# Designing a minibinder for FK506-binding protein 1

The binder covers a pocket lined with aromatic and aliphatic side chains, along with surrounding loops that carry glycines and positive charges. This surface belongs to FK506-binding protein 1 from Aspergillus oryzae. All structures and outcomes here are computed predictions, untested by experiment.

Target sequence: MGVERKIITRGSGPSPASGDKVSIHYTGWIYDPKKANKGFQGKQFDSSRSPGRGPLVVNIGQGKVIKGWDEGVMQMSLGEKSTLTITPDYGYGDKAAGKIPANSTLIFEVELLKIN

Starting binder, 93 residues: MSEEEILKEVKKLVRDFVDSLLGSPMRISKKHSDRIAEKLKYVEEKAETPEEAKEVFKKLAEYLKENLPEQYEEFKEYIEDTIKRMEELLKEL

Predicted complex (target, then binder):
Amino acid sequence: MGVERKIITRGSGPSPASGDKVSIHYTGWIYDPKKANKGFQGKQFDSSRSPGRGPLVVNIGQGKVIKGWDEGVMQMSLGEKSTLTITPDYGYGDKAAGKIPANSTLIFEVELLKIN
Amino acid sequence: MSEEEILKEVKKLVRDFVDSLLGSPMRISKKHSDRIAEKLKYVEEKAETPEEAKEVFKKLAEYLKENLPEQYEEFKEYIEDTIKRMEELLKEL
């Protein structure tokens, strides 16, 4: 319910507190129940690793990102790479966003690169 | 490339940027997301030259700087790269 975190690579440092400035690389996909063999990763809708992009830098826990990120990223430790599976109510809800249809469950692969 | 092919490529660059911006985890209010989508719609439906499409994109970038400064700063490098790519395409005219 909300956001589920599954660690890919453990971090070794602290977790960010609310208000901390974090630097994150991420890729996001629409959840696709038919893609169990690919971790349910459907259509990719965004990546900070795309050309012309860099890590997202934001103050976490402040409502500046979707709720699944505010809660999920604060559970991560510095250096951690994880999958966040985010239900619509913790994502974009009943509104479409770019390539993301309304009421989408989202899968983000996130890597916490820097705190402050 | 023909002017029409270049226009198609410039429109794609605008769409790719807008899709990335609106699909990013950063929150954007409905008011601002609607205004951004209106700019994309204009580019796709009304822009008749590659230079016109590039100018609308630059106005979108100014809109972001004035109204969504945090998004502007996060996407600034992408904005600059997008403009550079448009300018390179325009050199073929």
């Amino acid at each position: 319910m909300g956001v589920e975190r599954k660690i890919i690579t453990r971090g070794s440092g602290p977790s960010p507190a609310s208000g901390d400035k974090v630097s994150i690389h991420y890729t996001g996909w629409i959840y696709d129940p038919k893609k169990a063999n690919k971790g349910f990763q459907g259509k990719q809708f965004d990546s900070s690793r795309s050309p012309g992009r860099g890590p997202l830098v934001v103050n976490i826990g402040q409502g500046k990102v979707i709720k699944g990120w505010d809660e999920g990223v604060m559970q991560m430790s510095l250096g951690e790479k994880s999958t966040l599976t985010i239900t619509p109510d913790y994502g974009y809800g009943d509104k479409a966003a770019g390539k993301i249809p309304a009421n989408s469950t989202l899968i983000f692969e996130v890597e916490l690169l820097k705190i402050n | 490339m023909s002017e029409e092919e270049i226009l198609k490529e410039v429109k794609k660059l605008v769409r790719d940027f807008v899709d990335s911006l609106l699909g990013s985890p950063m929150r954007i209010s409905k008011k601002h997301s609607d205004r951004i989508a209106e700019k994309l719609k204009y580019v796709e439906e009304k822009a008749e030259t590659p230079e016109e499409a590039k100018e609308v994109f630059k106005k979108l970038a100014e809109y972001l700087k004035e109204n969504l400064p945090e998004q502007y700063e996060e996407f600034k490098e992408y904005i600059e790269d997008t403009i550079k790519r448009m300018e390179e395409l325009l050199k073929e005219l």

The loop after the binder's first helix sets Pro25 in the pocket, against target Tyr26, Leu56 and Trp69. The binder's fourth helix runs along the rim, beside target Gly52 to Val57. Each trial makes replacements in the baseline, the best design so far.

## The pocket loop

What's the likely effect of P25H with R27V?

Prediction: Likely a large loss in binding. In the baseline, binder Pro25 and Arg27 form backbone hydrogen bonds with target Ile66 and Lys64 respectively, and Arg27 lies against target Lys64 and Val65. With histidine and valine, the binder cannot be placed reliably, so its new contacts are unknown. Neither replacement is kept.

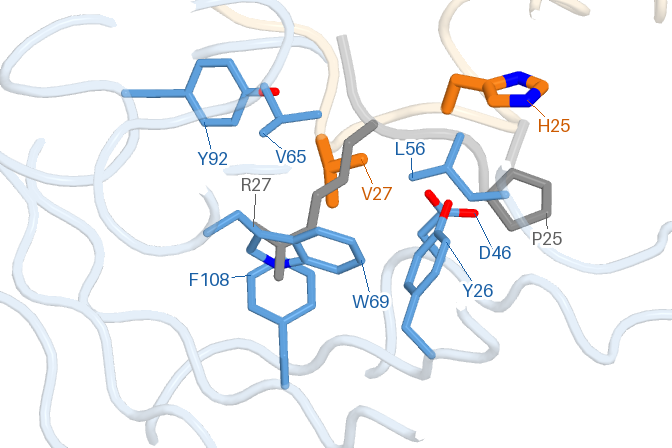
P25H and R27V near target Tyr26, Val65 and Trp69, with the old binder overlaid on the new pose, old side chains gray, new ones orange and target residues blue. Dashes in these pictures mark polar contacts in a single prediction; some don't hold up in repeat predictions, and the text doesn't count them.

How would you expect P25Y with R27E to affect affinity?

Prediction: Computed affinity falls sharply, and the baseline stands. The loop's contacts again give way to an uncertain placement. Tyrosine may crowd the pocket, and glutamate reverses the charge of binder Arg27, but this trial cannot separate their effects.

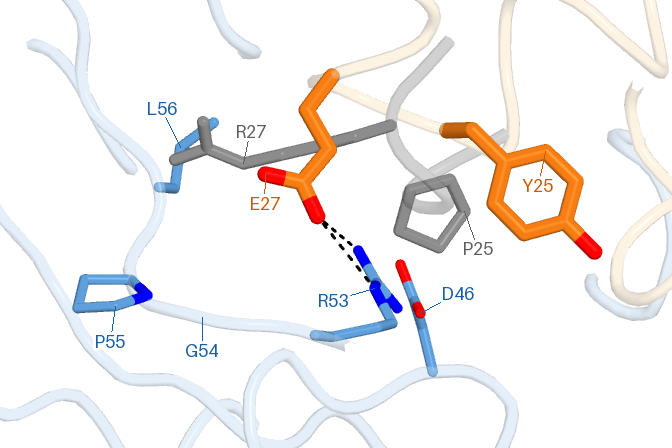
P25Y and R27E near target Asp46, Arg53 and Leu56, with the old binder overlaid on the new pose.

## The helices along the rim

Assume D81E is introduced. Is binding predicted to drop?

Prediction: No, it is predicted to stay about level. Binder Asp81, in the fourth helix, rests against target Gly52, while the longer glutamate finds no lasting contact. That contact therefore seems to matter little. The baseline keeps aspartate.

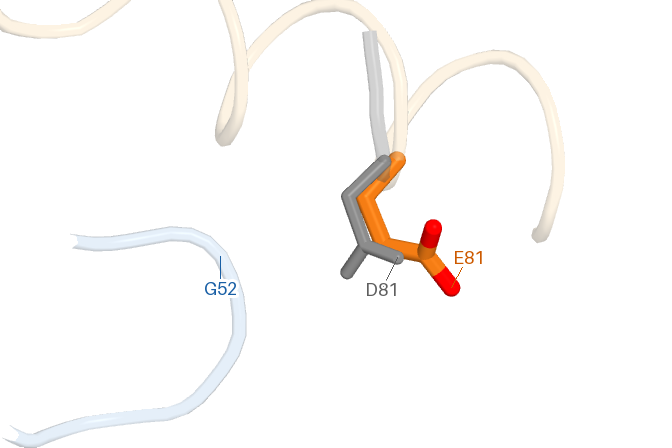
D81E beside target Gly52.

What is L22F likely to do?

Prediction: Likely a loss in binding, so leucine stays. Binder Leu22, in the first helix, only grazes target Tyr92, Ala97 and Gly98. Phenylalanine presses against Gly98, and binder Glu77 settles onto target Gly52. These added contacts do not explain the loss, though a rigid ring may fit poorly so near the target's backbone.

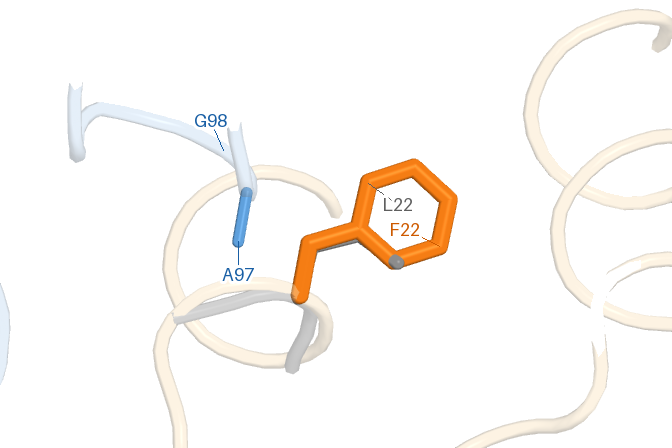
L22F beside target Ala97 and Gly98.

How do you expect affinity to respond to E77K?

Prediction: Computed affinity increases slightly, and E77K enters the baseline. In the fourth helix, binder Glu77 only brushes target Gly52, whereas lysine lies against it. Lysine's longer hydrocarbon stretch may cover the exposed glycine backbone better, although so small a gain is weak evidence for that reading.

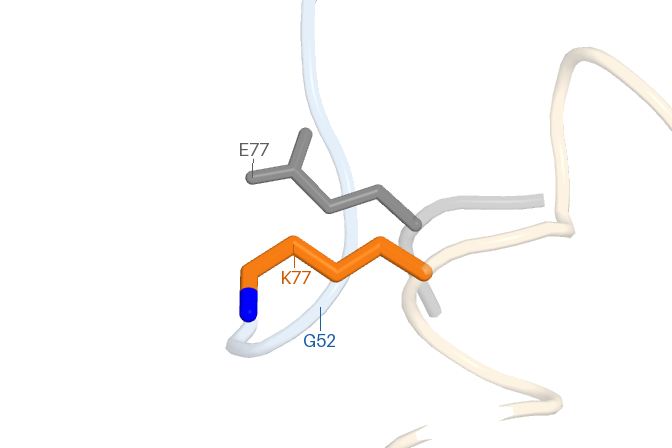
E77K beside target Gly52.

Suppose E70L and Y78F are made together. Is binding predicted to fall?

Prediction: No, it is predicted to hold roughly steady, and the baseline is unchanged. Binder Glu70 forms a salt bridge with target Lys64, which leucine hardly reaches. Farther along the fourth helix, Phe78 keeps tyrosine's backbone hydrogen bond to target Gly52 and its contact with target Arg53. The salt bridge and hydroxyl both look dispensable, though new hydrogen bonds from binder Arg27 and Glu74 to the target's backbone may compensate.

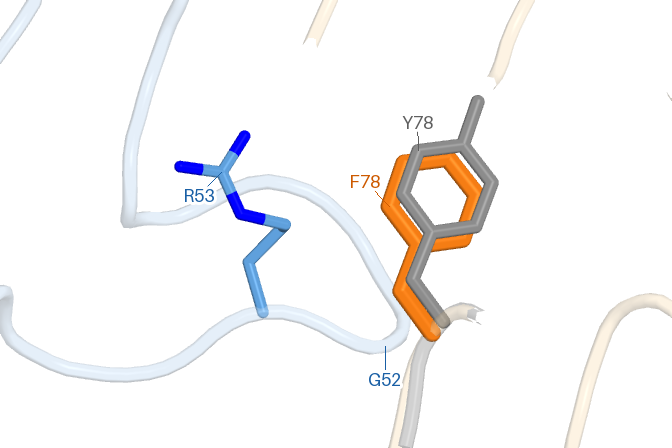
Y78F beside target Gly52 and Arg53.

## Inside the pocket

What's the likely effect of P25Y alone?

Prediction: Likely a large loss in binding, so the baseline stands. Binder Pro25 nestles against target Tyr26, Leu56 and Trp69, but the tyrosine variant has no dependable bound arrangement. Since binder Arg27 is retained, replacing proline is enough to cause the predicted loss.

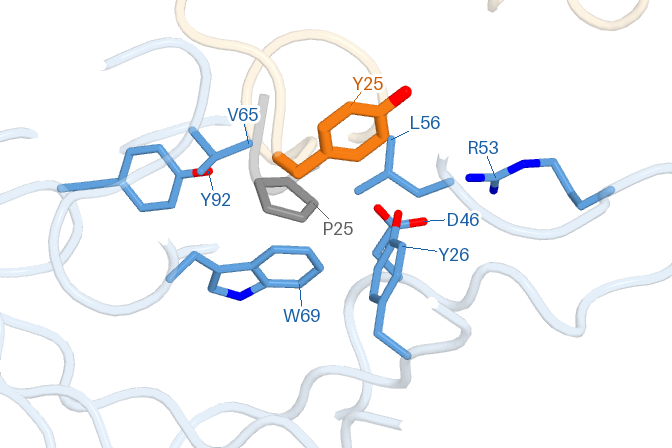
P25Y among target Tyr26, Leu56, Trp69 and Tyr92.

How would you judge the effect of P25M on predicted affinity?

Prediction: Computed affinity decreases steeply, and proline stays. Methionine is flexible and hydrophobic, yet it too leaves the binder's position uncertain. Hydrophobicity alone seems insufficient. Proline's compact ring probably both fits the pocket and shapes the loop for its hydrogen bond to target Ile66.

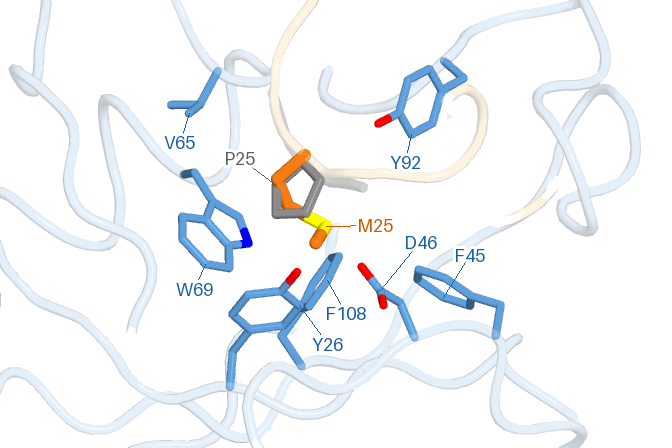
P25M among target Tyr26, Phe45, Trp69 and Phe108.

## The strand edge and the binder's framework

Assume D16E and E74Q are introduced. Is binding predicted to drop?

Prediction: No, it is predicted to rise, and both join the baseline. Binder Glu74, in the fourth helix, touches target Leu56 and Val57 and hydrogen bonds to the Val57 backbone. Glutamine keeps that bond and the Leu56 contact while adding a bond to the backbone of target Pro55. Binder Pro25 also reaches target Phe108.

An amide can donate hydrogen bonds to backbone carbonyls, which a charged carboxylate cannot. Position 16, in the binder's first helix, makes no stable contact in either form here, so E74Q is the likelier cause, though it is not tested alone.

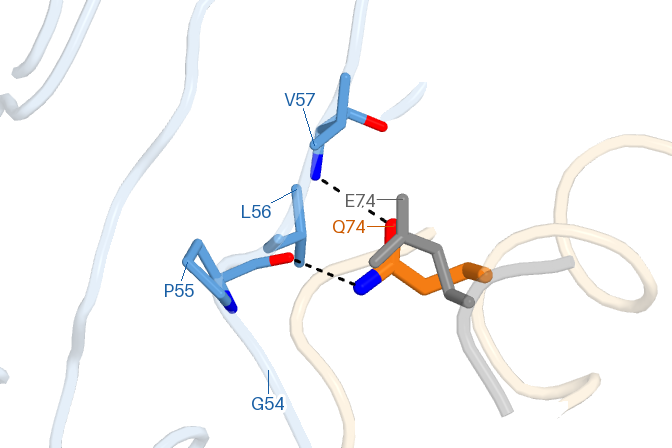
E74Q beside target Pro55, Leu56 and Val57.

What is likely to follow from Q74L with F75W?

Prediction: Likely a large loss in binding, and neither is kept. Binder Leu74 still touches target Leu56 but cannot make glutamine's hydrogen bonds to target Pro55 and Val57. Binder Trp75 lies against target Arg53, as phenylalanine does. The missing bonds are a plausible cause, but tryptophan's bulk may contribute.

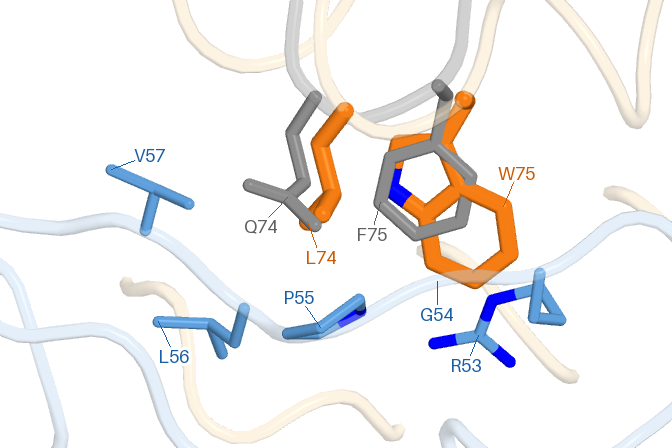
Q74L and F75W along target Arg53 to Val57.

How would you expect V10I with D34N to change affinity?

Prediction: There is no discernible effect on computed affinity, and the baseline stands. These positions, in the binder's first and second helices, make no lasting target contact before or after. Elsewhere, binder Lys30 comes against target Lys95, where like charges may offset the added contact.

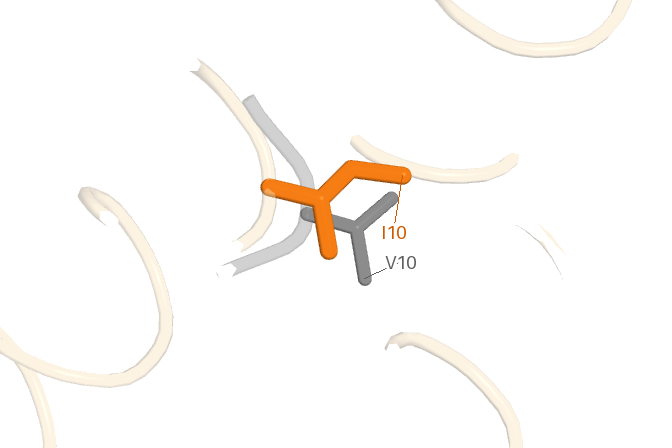
V10I, with no target residue near enough to draw.

## The target's flanking loops and the binder's periphery

Suppose R27D and E70K are introduced. Is binding predicted to weaken?

Prediction: Yes, it is predicted to drop, so neither is kept. Binder Asp27 retains arginine's backbone hydrogen bond and contact with target Lys64 but no longer lies against target Val65 and Ile66. Binder Lys70 puts a positive charge beside Lys64 in place of a salt bridge. Lost packing, repulsion or both could be responsible.

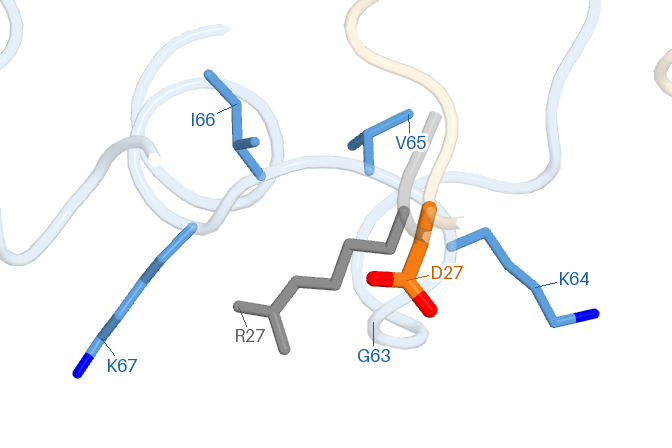
R27D beside target Lys64, Val65 and Ile66.

What's the likely effect of D81E on the present baseline?

Prediction: Likely no real change in binding, and aspartate stays. Binder Asp81 now only skims target Gly52, and glutamate does the same. Lengthening an acidic side chain at this edge appears to offer little.

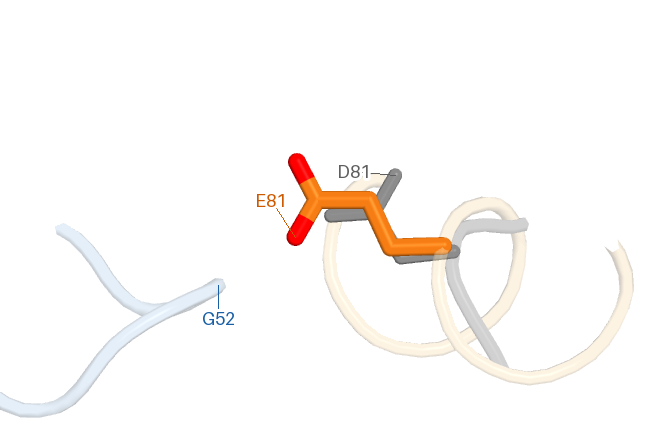
D81E near target Gly52.

How do you expect S20A with T82S to affect affinity?

Prediction: Computed affinity is about the same, and the baseline stands. In the binder's first helix, Ser20 and its alanine replacement both sit just within reach of target Asp46 and Arg53. Binder position 82, in the fourth helix, has no persistent contact either way. The hydroxyl and methyl removed seem to do little at the interface.

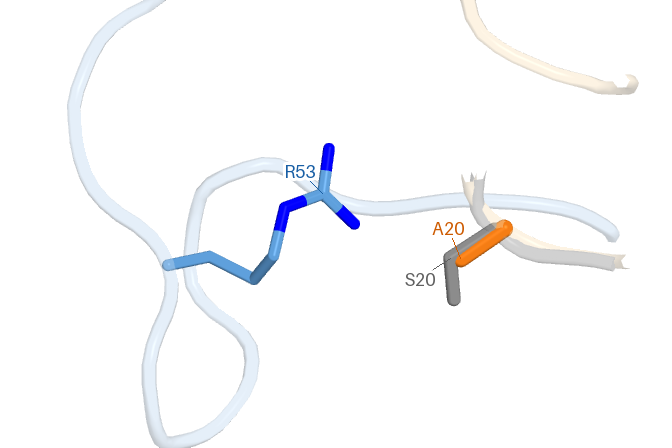
S20A near target Arg53.

Assume K12E and K59E are introduced. Is binding predicted to drop?

Prediction: No, it is predicted to rise slightly, and both enter the baseline. These positions, in the binder's first and third helices, make no stable target contact as lysine or glutamate, so contacts do not explain the gain. A more negative binder may suit the target's positively charged loops at a distance.

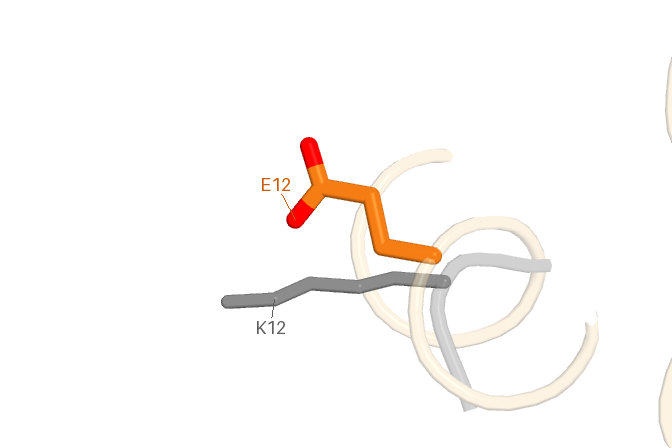
K12E, with no target residue close enough to show.

What are L22W and K77Q likely to do together?

Prediction: Likely a loss in binding, and neither is kept. Binder Trp22 presses on target Gly98, which leucine only grazes, while Gln77 preserves lysine's contact with target Gly52. Across the interface, binder Gln74 loses its hydrogen bonds to target Pro55 and Val57, and binder Arg27 leaves target Ile66. A large ring may nudge the binder out of position, consistent with the L22F outcome, though K77Q could share the blame.

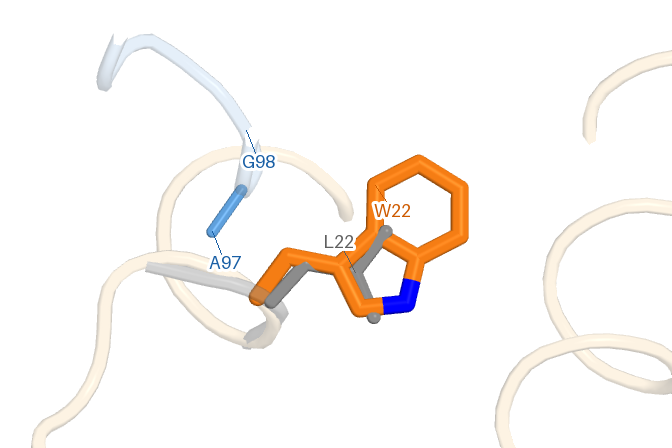
L22W beside target Ala97 and Gly98.

How would you evaluate the effect of S24K with A37K on predicted affinity?

Prediction: Computed affinity decreases greatly, and the baseline stands. In the binder's pocket loop, Lys24 keeps serine's backbone hydrogen bond to target Tyr92 but brings a positive charge near target Arg53. Binder Arg27 loses contact with target Ile66, and binder Gln74 loses its bond to target Pro55. Position 37, in the binder's second helix, has no lasting contact in either form. Repulsion at Lys24 is therefore the more plausible cause, though it is not isolated.

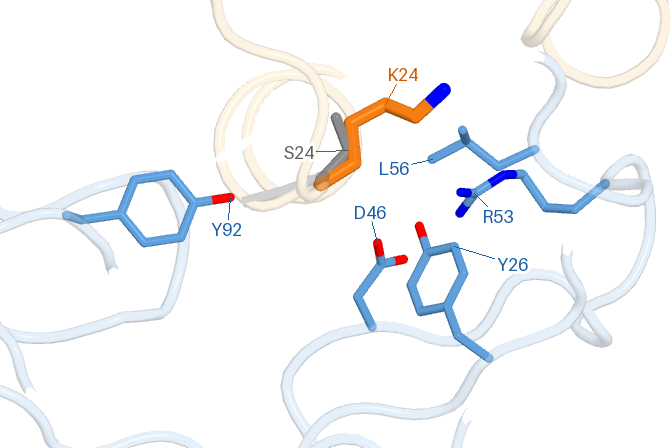
S24K among target Asp46, Arg53 and Tyr92.

## The whole interface

The best design carries K12E, D16E, K59E, E74Q and E77K: MSEEEILKEVKELVREFVDSLLGSPMRISKKHSDRIAEKLKYVEEKAETPEEAKEVFKELAEYLKENLPEQYEQFKKYIEDTIKRMEELLKEL

It is predicted to bind far better than the starting design, and its interface is modelled with confidence. In this complex, binder Glu16 also forms a salt bridge with target Lys99, a contact not seen when D16E first appears.

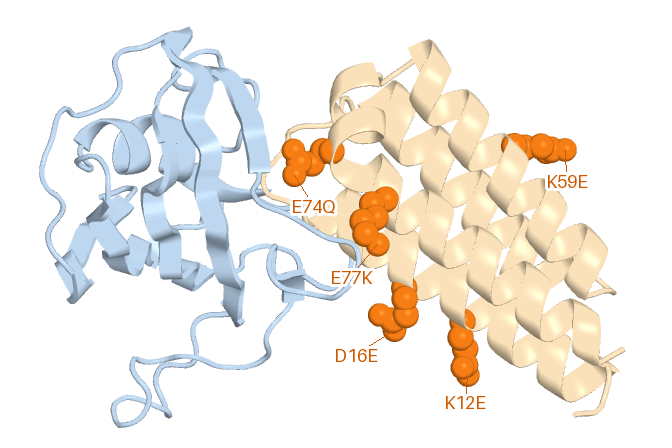
The final complex, with the target pale blue, the binder pale orange and side chains that differ from the start as orange spheres.

The predictions favor a binder loop that places Pro25 against target Tyr26, Leu56, Trp69 and Phe108. Beside it they favor a small, neutral Ser24 and a long Arg27 lying along target Lys64 to Ile66, though the evidence for both comes from paired replacements. On the binder's fourth helix, they favor an amide at position 74 to bond with the backbone of target Pro55 and Val57, and they slightly prefer Lys77 against target Gly52. Binder Phe75 and Tyr78 supply aromatic rings against target Arg53, with phenylalanine tolerated at 78.

The predictions weigh most clearly against larger side chains at binder position 25 and aromatic rings at 22. With less certainty, they also discourage leucine at 74 paired with tryptophan at 75, and positive charges at binder positions 24 and 70, which face target Arg53 and Lys64.